# Shaping a nanobody against a thioredoxin-dependent peroxiredoxin

We start with a 112-residue nanobody set against helices and neighbouring loops of its target, a thioredoxin-dependent peroxiredoxin from Panheteroptera.

Target: MSIAAFHFIGCSGRAGLLMKFILPISKEASDKLHHVTKRAPHWKATAIVNGHVTKLDMNDYKGRYVVLFFYAHNFSKVDASEINRLSDRIADFRTVHTEIVACSTDSHLSHLTWAKKSRGEGGVSGVKIPLIADPTHIIARDYGVYLPEKGHCLRAHFVIDRRGVLRHVAINDPLIGRGTDELLRIVKALQFSDQVEEPLVADWTPDP

Starting nanobody: EVQLVESGGGLVQAGGSLRLSCVASGIKLNRGAIAWYRQPPGNERDWVATIFVKELFYADSVKGRFTVSRDNAKNTLYLQMNSLEPEDTATYYCWDLERKIWGQGTLVTVSS

Co-folded model of the target and the binder:
């Protein structure tokens, strides 16, 4: 079947780029950018960092492990609990040269408001990790975590190594907040594995 | 029974050097992350440097001036501090990330 044209799909007038059309013929598409061992999609975003609006670029994290941490909504109980816990534990991650960047489809103005709201009122005041804004949904779509019917992200996170390669992906049910200790364990295991080429058994810790 | 004990602090003039030691007992330092932190007077503890297996990480404020190393046979972590500045004045602690234990600290004072 010469469905070369089936690469067709009129997904847009920019037939020349045919960005959309390139996609179906990537039969190895299941192998592409969301697959562990492949490069993580690049991102740039407006962010709230230490209470200030700025711009962040994934390339600024080259040489460090990064956890890109998608959540559903500012002001949600589960999401606030996760962000606050990550913020409280960020020193542990930074001890092993790892950053955490949280992402939702909320605007940066919403992030700023949330970062000023007290924890007792559902806020994340004092948050020590960047909150990047993806109101266009481009980042969430590139990572495959956007729920178009709901307009927000899955409860998912990606561990990206120093070279920008995806090493770990986890997705939780929306009702189940993620565990910080397990995330830190995975980061440590990956970094250990980078340096010591031995198989790491179940529930591995550096000092059993 | 697990302990981390820092030593080597003291008074030094700006531009000088010191070498701090952290001796561990009851644990091995060779597989997990162990770090130096410092607490300037009246401030919170700040991360300084980490060794994790073979990898070395440094805070931007100390890169090029401080060197962390470990002697596995002596179960000891070192911090070599060169080109010291008054802003480096702090109590220096070692931290075992796995067990979340701190040493008791050693004071470094850098005079201008």
């Amino acid at each position: 079947m010469s469905i070369a044209a089936f690469h067709f799909i009129g997904c847009s007038g920019r037939a020349g780029l045919l960005m959309k059309f390139i996609l179906p013929i990537s039969k190895e598409a299941s192998d592409k950018l969301h697959h562990v061992t492949k490069r993580a999609p690049h991102w740039k975003a407006t962010a709230i960092v230490n209470g200030h609006v700025t711009k962040l670029d994934m390339n600024d994290y080259k040489g460090r492990y990064v956890v890109l941490f998608f959540y559903a909504h500012n002001f949600s109980k589960v999401d606030a609990s996760e962000i606050n816990r990550l913020s409280d534990r960020i020193a542990d991650f930074r001890t092993v040269h790892t950053e955490i960047v949280a992402c939702s489809t909320d605007s940066h103005l919403s992030h700023l408001t949330w970062a000023k709201k007290s924890r007792g009122e559902g806020g994340v005041s004092g948050v020590k990790i960047p909150l990047i804004a993806d109101p266009t949904h481009i980042i969430a779509r590139d990572y495959g975590v956007y729920l178009p019917e709901k307009g927000h992200c899955l409860r998912a996170h990606f561990v990206i190594d120093r070279r920008g390669v995806l090493r770990h992906v986890a997705i939780n049910d929306p009702l189940i907040g993620r565990g910080t200790d397990e995330l830190l364990r995975i980061v440590k295991a990956l970094q250990f594995s980078d340096q010591v080429e031995e198989p790491l058994v179940a529930d591995w810790t550096p000092d059993p | 029974e697990v302990q981390l004990v820092e030593s080597g602090g003291g008074l030094v003039q700006a531009g000088g050097s010191l070498r701090l030691s952290c001796v561990a007992s009851g644990i091995k330092l060779n597989r997990g992350a162990i770090a130096w932190y410092r607490q300037p007077p009246g401030n919170e503890r700040d991360w300084v440097a980490t060794i994790f297996v073979k990898e070395l990480f440094y805070a931007d404020s100390v890169k090029g001036r401080f060197t962390v190393s470990r002697d596995n046979a002596k179960n000891t972590l070192y911090l070599q501090m060169n080109s010291l500045e008054p802003e480096d004045t702090a109590t220096y602690y070692c931290w075992d990330l796995e067990r979340k234990i701190w040493g008791q600290g050693t004071l470094v004072t850098v005079s201008s």

Numbering runs sequentially along each chain, without an antibody scheme. Every structure here is predicted, and every effect on binding is computed from those models rather than measured.

The nanobody's CDR2 lies along the target helix bearing Lys188, Gln191, Phe192 and Gln195, while its framework meets target Thr95. CDR1 and CDR3 reach charged target residues, including Asp92, Glu198 and Asp207. Each variant is built from, and compared with, the best design so far, which we call the template.

## 1. Positions 52, 55 and 57

We begin in CDR2 with Phe52→Tyr, Glu55→Tyr and Phe57→Trp, and the modelled interaction gets much stronger. Tyr52 keeps its helix packing and adds a hydrogen bond to the backbone of target Lys188. Tyr55 gives up a salt bridge with target Arg162, but packs against Arg162 and Gln191 and hydrogen-bonds to Asp194. Trp57 stays on target Val96 and His97, exchanging Arg162 for Gln191.

Rings with polar groups plausibly suit this partly greasy, partly polar surface, though no single change can take the credit. This becomes the template.

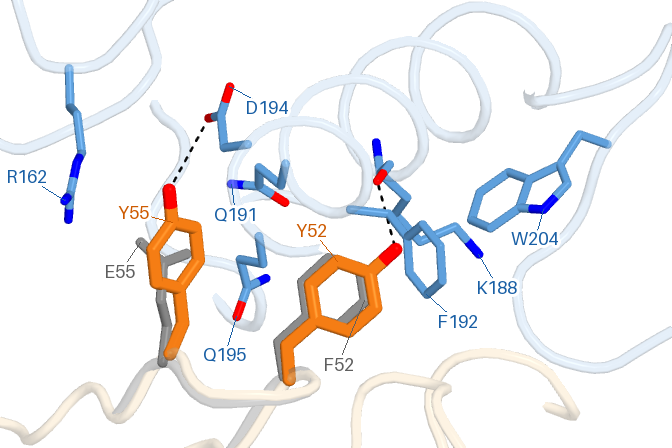
Phe52→Tyr and Glu55→Tyr near target Arg162, Lys188, Gln191 and Asp194, with old side chains gray, new ones orange and target residues blue. Throughout, dashed lines are the polar contacts of just the one model drawn; a bond that most other predictions lack is treated as absent in the text.

## 2. Positions 30, 33 and 53

With Asn30→Arg and Ala33→Phe in CDR1 and Val53→Ala in CDR2, predicted binding is sharply reduced. Phe33 finds target Val96, Lys188 and Pro206, but Arg30 has no lasting partner, and Ala53 loses valine's packing on Phe192 and Gln195. The salt bridge from binder Arg31 to target Glu198 also goes. The added bulk may displace the loops, though the causes cannot be separated.

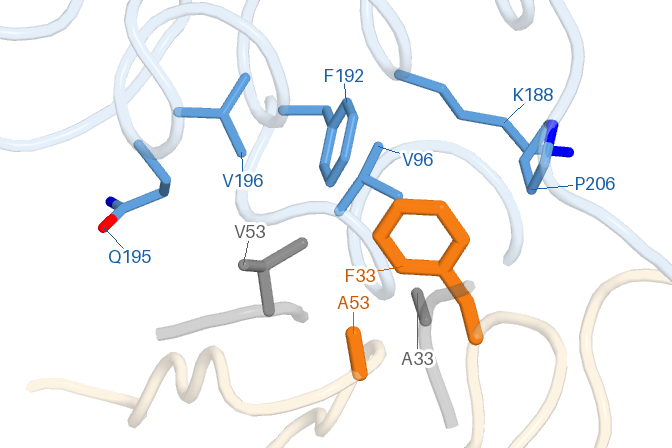
Ala33→Phe and Val53→Ala with target Val96, Lys188, Phe192, Gln195 and Pro206.

## 3. Position 55

Tyr55→Asn, in CDR2, underperforms in silico. Asparagine hydrogen-bonds to target Gln195 but no longer reaches Arg162, Gln191 or Asp194. The ring's span seems to matter more than polarity alone.

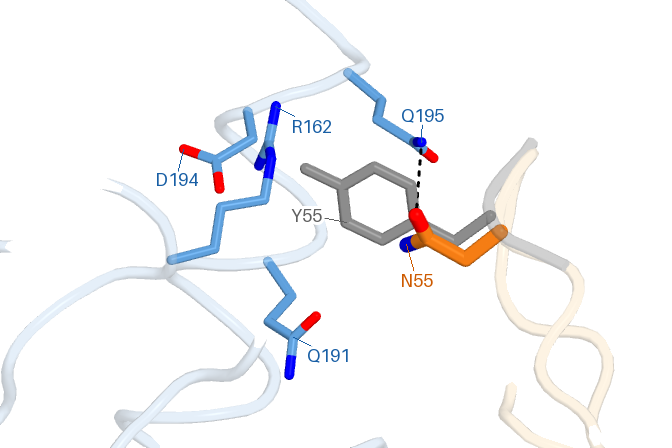
Tyr55→Asn beside target Arg162, Gln191, Asp194 and Gln195.

## 4. Position 31

For Arg31→Ser in CDR1, the predicted effect is strongly negative, and no reliable binding pose emerges. Arginine lies against target Phe192, pairs with Glu198 and bonds through its backbone to Asp207. Serine presumably lacks the length and charge to replace it.

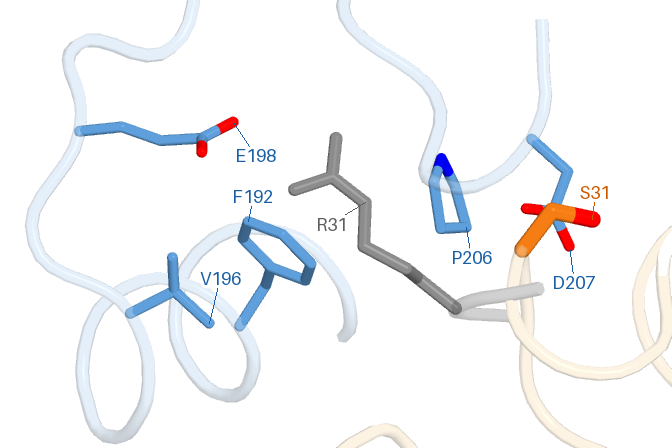
Arg31→Ser overlaid on the template's pose, near target Phe192, Glu198 and Asp207.

## 5. Position 97

In CDR3, Leu97→Lys makes the modelled interaction much weaker, leaving the nanobody's placement uncertain. Leucine packs against target Asp92, which might seem to invite a positive charge. But target Lys188 is also nearby, and repulsion is one possible explanation.

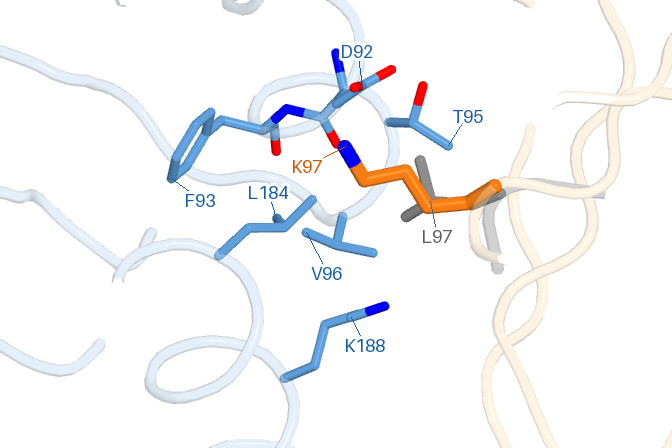
Leu97→Lys overlaid on the template's pose, among target Asp92, Thr95, Leu184 and Lys188.

## 6. Position 31

Arg31→Leu underperforms by a wide margin in silico. Leucine turns up against target Arg94 and His97, far from arginine's partners, and binder Tyr52 loses Gln191 and Phe192. The nanobody appears to shift, suggesting that a greasy side chain is not enough to hold CDR1 in place.

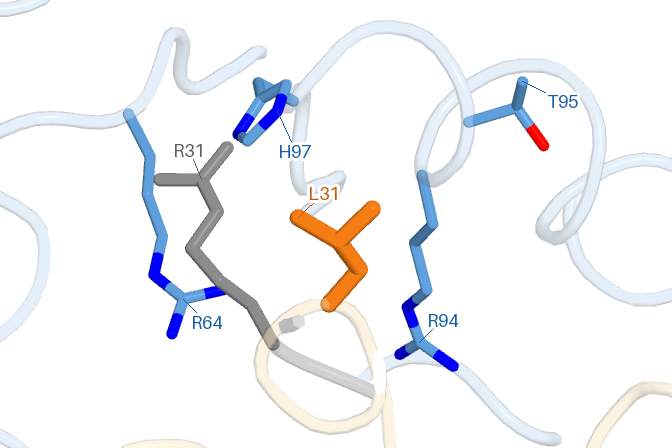
Arg31→Leu near target Arg94 and His97, with the template overlaid on the variant's pose.

## 7. Positions 53, 55 and 97

Next come Val53→Asp, Tyr55→Ile and Leu97→Ile, and predicted binding is greatly reduced. Asp53 gains a hydrogen bond to target Gln195, and Ile97 adds packing on Thr95. Ile55, however, loses Arg162 and Asp194, and the salt bridges of binder Arg31 and Arg99 disappear. This fits a preference for tyrosine at 55, without isolating it.

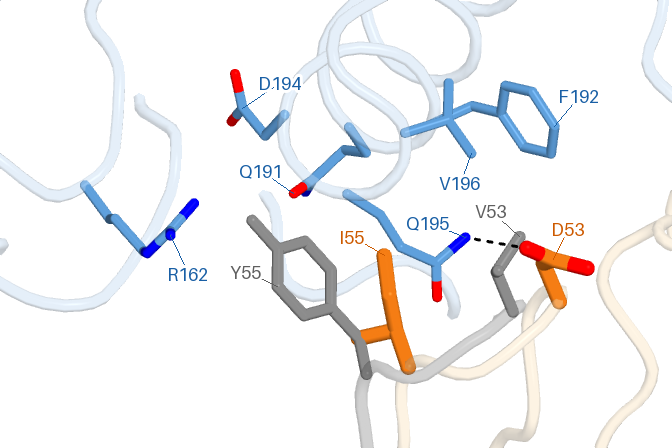
Tyr55→Ile and Val53→Asp with target Arg162, Phe192, Asp194 and Gln195.

## 8. Positions 30, 52 and 99

Combining Asn30→Gly, Tyr52→Phe and, in CDR3, Arg99→Phe leaves predicted binding essentially unchanged. Gly30, like asparagine, only grazes target Asp207. Phe52 keeps the helix packing without the hydrogen bond to Lys188, while Phe99 forfeits the salt bridge to Asp207. Those bonds may be dispensable, unless the changes offset one another. We keep the template.

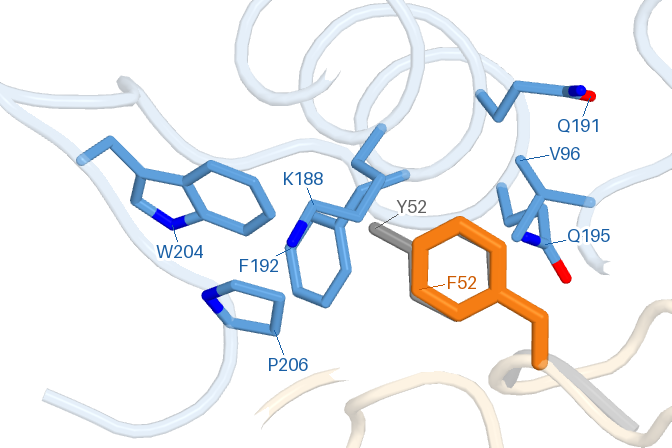
Tyr52→Phe against target Lys188, Gln191, Phe192 and Gln195.

## 9. Position 97

With Leu97→His, the modelled interaction gets stronger. Where leucine only rested on target Asp92, histidine hydrogen-bonds to that residue's backbone and to Lys188, and packs against Thr95, Leu184 and Lys188. A compact, largely neutral ring that can donate and accept hydrogen bonds seems well matched to a site between opposite charges. We carry it forward.

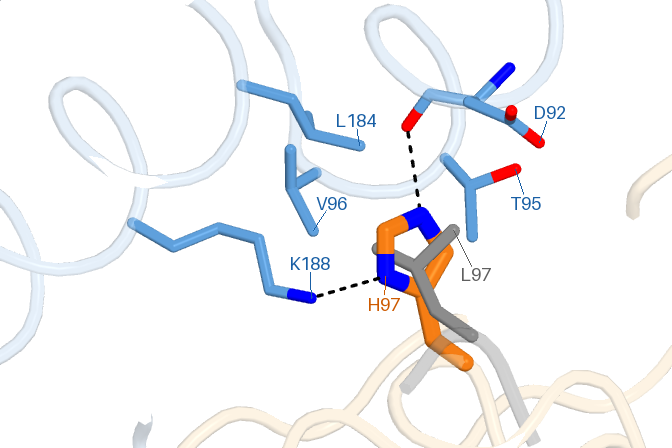
Leu97→His among target Asp92, Thr95, Leu184 and Lys188.

## 10. Position 52

The predicted effect of Tyr52→Asp is strongly negative, with no trustworthy pose. Tyrosine covers target Lys188, Gln191, Phe192 and Pro206, and a small charged group probably cannot fill that space. With phenylalanine tolerated earlier, the ring looks like the important feature.

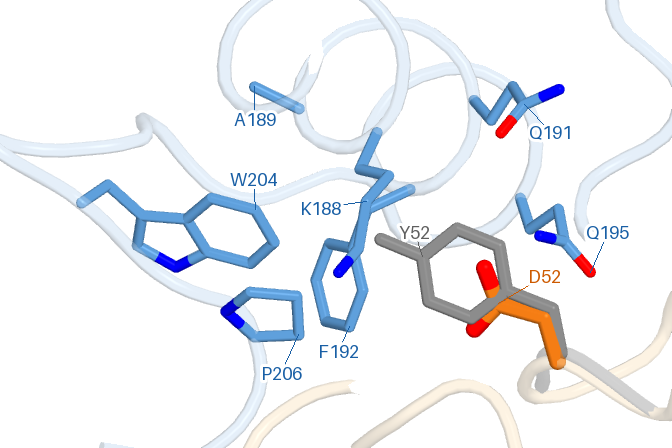
Tyr52→Asp overlaid on the template's pose, near target Lys188, Gln191, Phe192 and Pro206.

## 11. Positions 30, 34 and 98

A variant with Asn30→Gly and Ile34→Leu in CDR1 and Glu98→Asp in CDR3 outperforms the template in silico. The backbones of binder Gly30, Arg31 and Gly32 now hydrogen-bond to target Asp207, perhaps helped by glycine's flexibility. Position 34 still makes no stable target contact. Asp98 preserves the salt bridge to Lys188 and the packing on Pro206, despite sitting near the like-charged Asp207. The credit stays with the group, and this is our new template.

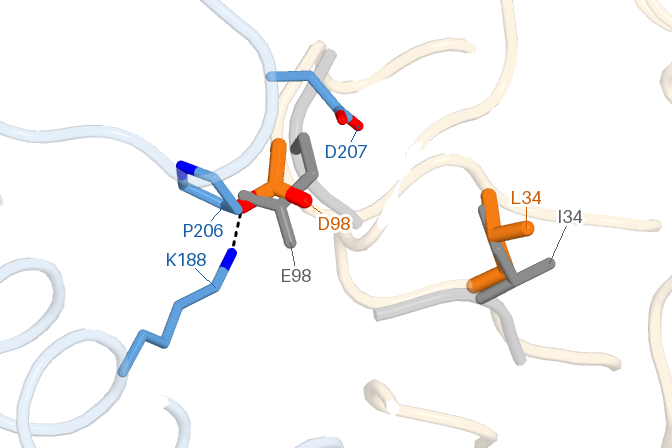
Glu98→Asp and Ile34→Leu with target Lys188, Pro206 and Asp207.

## 12. Position 50

After Thr50→Ile in CDR2, predicted binding is heavily reduced and the model cannot place the nanobody with confidence. Threonine hydrogen-bonds to the backbone of target Thr95. Isoleucine is similarly branched but larger and has no hydroxyl, so lost bonding or crowding could be responsible.

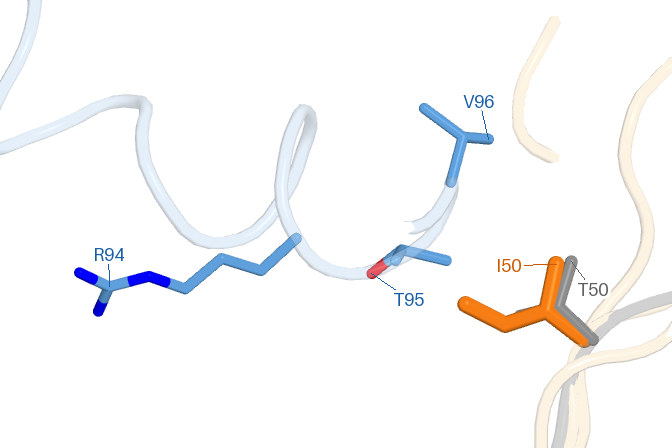
Thr50→Ile overlaid on the template's pose, beside target Arg94, Thr95 and Val96.

## 13. Position 50

Thr50→Met also makes the modelled interaction far weaker, again without a dependable pose. Methionine is more flexible, but it too is bulkier and cannot replace the hydroxyl's bond to target Thr95. This position appears to want something small and polar.

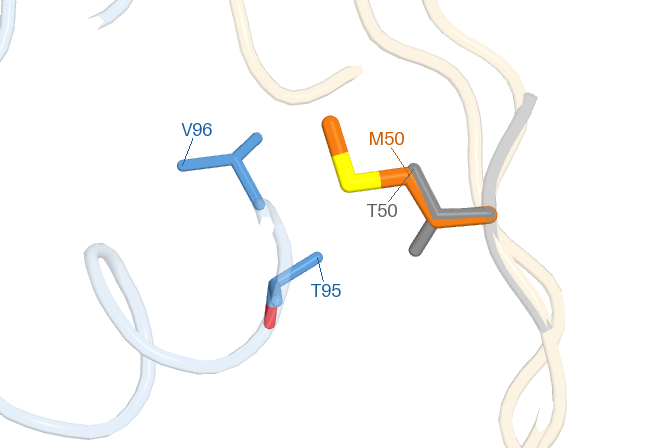
Thr50→Met overlaid on the template's pose, beside target Thr95 and Val96.

## 14. Position 31

For Arg31→Pro, the predicted effect is negative. Proline keeps the packing on target Phe192 but loses the Glu198 salt bridge and, having no backbone NH, the bond to Asp207. Staying on Phe192 may explain why the penalty is milder than with serine or leucine.

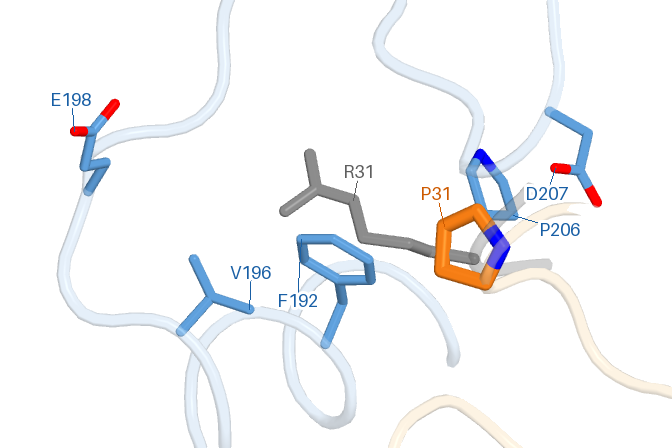
Arg31→Pro near target Phe192, Glu198 and Asp207.

## 15. Positions 33, 57 and 99

Together, Ala33→Phe, Trp57→Ser and Arg99→His underperform severely in silico, yielding no credible pose. In the template, Ala33 brushes target Val96 and Lys188, Trp57 covers Val96 and His97, and Arg99 pairs with Asp207. Crowding at 33 and lost packing at 57 are plausible causes, but neither is tested alone.

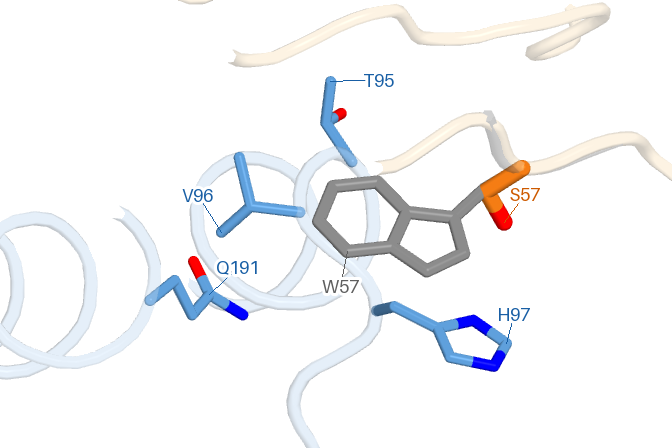
Trp57→Ser overlaid on the template's pose, near target Val96, His97 and Gln191.

## 16. Positions 31, 35 and 57

With Arg31→Tyr and Ala35→Gly in CDR1 and Trp57→Asn in CDR2, predicted binding is much reduced. The nanobody docks differently, with Tyr31 on target Arg64 and Asn57 on target His52, while Gly35 loses alanine's light touch on Thr95. Removing the arginine and tryptophan together may leave too little to hold the original orientation.

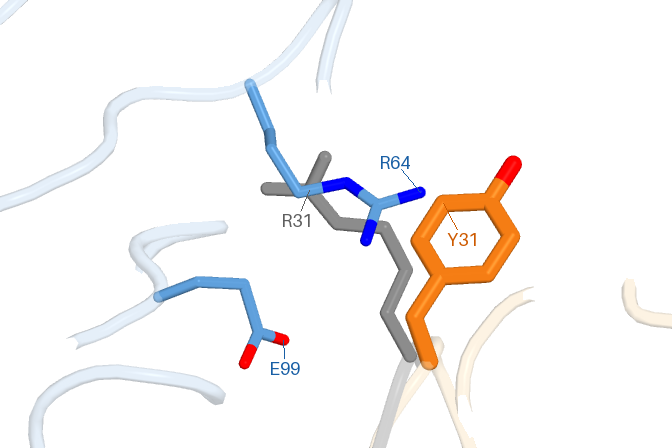
Arg31→Tyr near target Arg64 and Glu99, with the template overlaid on the variant's pose.

## What this target asks of a binder

The best design is variant 11, carrying Asn30→Gly, Ile34→Leu, Phe52→Tyr, Glu55→Tyr, Phe57→Trp, Leu97→His and Glu98→Asp. Its modelled interaction is much stronger than the starting design's, and its interface is predicted with confidence.

Final nanobody: EVQLVESGGGLVQAGGSLRLSCVASGIKLGRGALAWYRQPPGNERDWVATIYVKYLWYADSVKGRFTVSRDNAKNTLYLQMNSLEPEDTATYYCWDHDRKIWGQGTLVTVSS

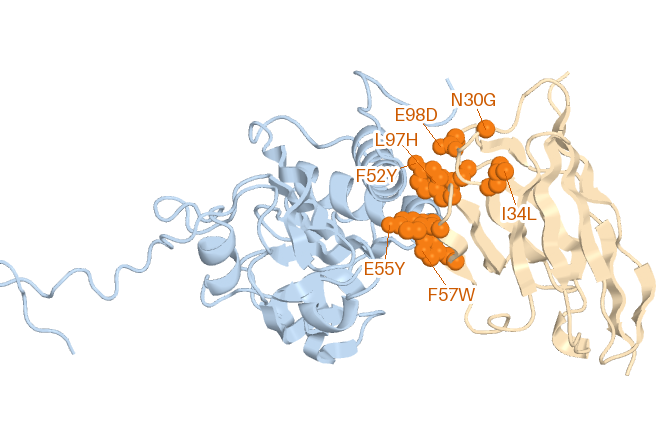
The final complex, with the target pale blue, the binder pale orange and side chains that differ from the start as orange spheres.

The predictions favor an aromatic CDR2: a ring at 52 against target Lys188, Gln191 and Phe192, and tyrosine at 55 reaching Arg162 and Asp194. Tryptophan at 57 and valine at 53 supply further packing, though they were only altered alongside other changes.

Around that core, the models prefer arginine at 31 for target Phe192 and Glu198, threonine at 50 for the Thr95 backbone, and histidine at 97 between Asp92 and Lys188. The best design also offers its CDR1 backbone to Asp207 and an acid at 98 to Lys188.

The predictions argue against replacing Arg31, putting larger nonpolar residues at 50, aspartate at 52 or lysine at 97, and shrinking the ring at 55. More tentatively, they discourage bulk at 33 and small residues at 57.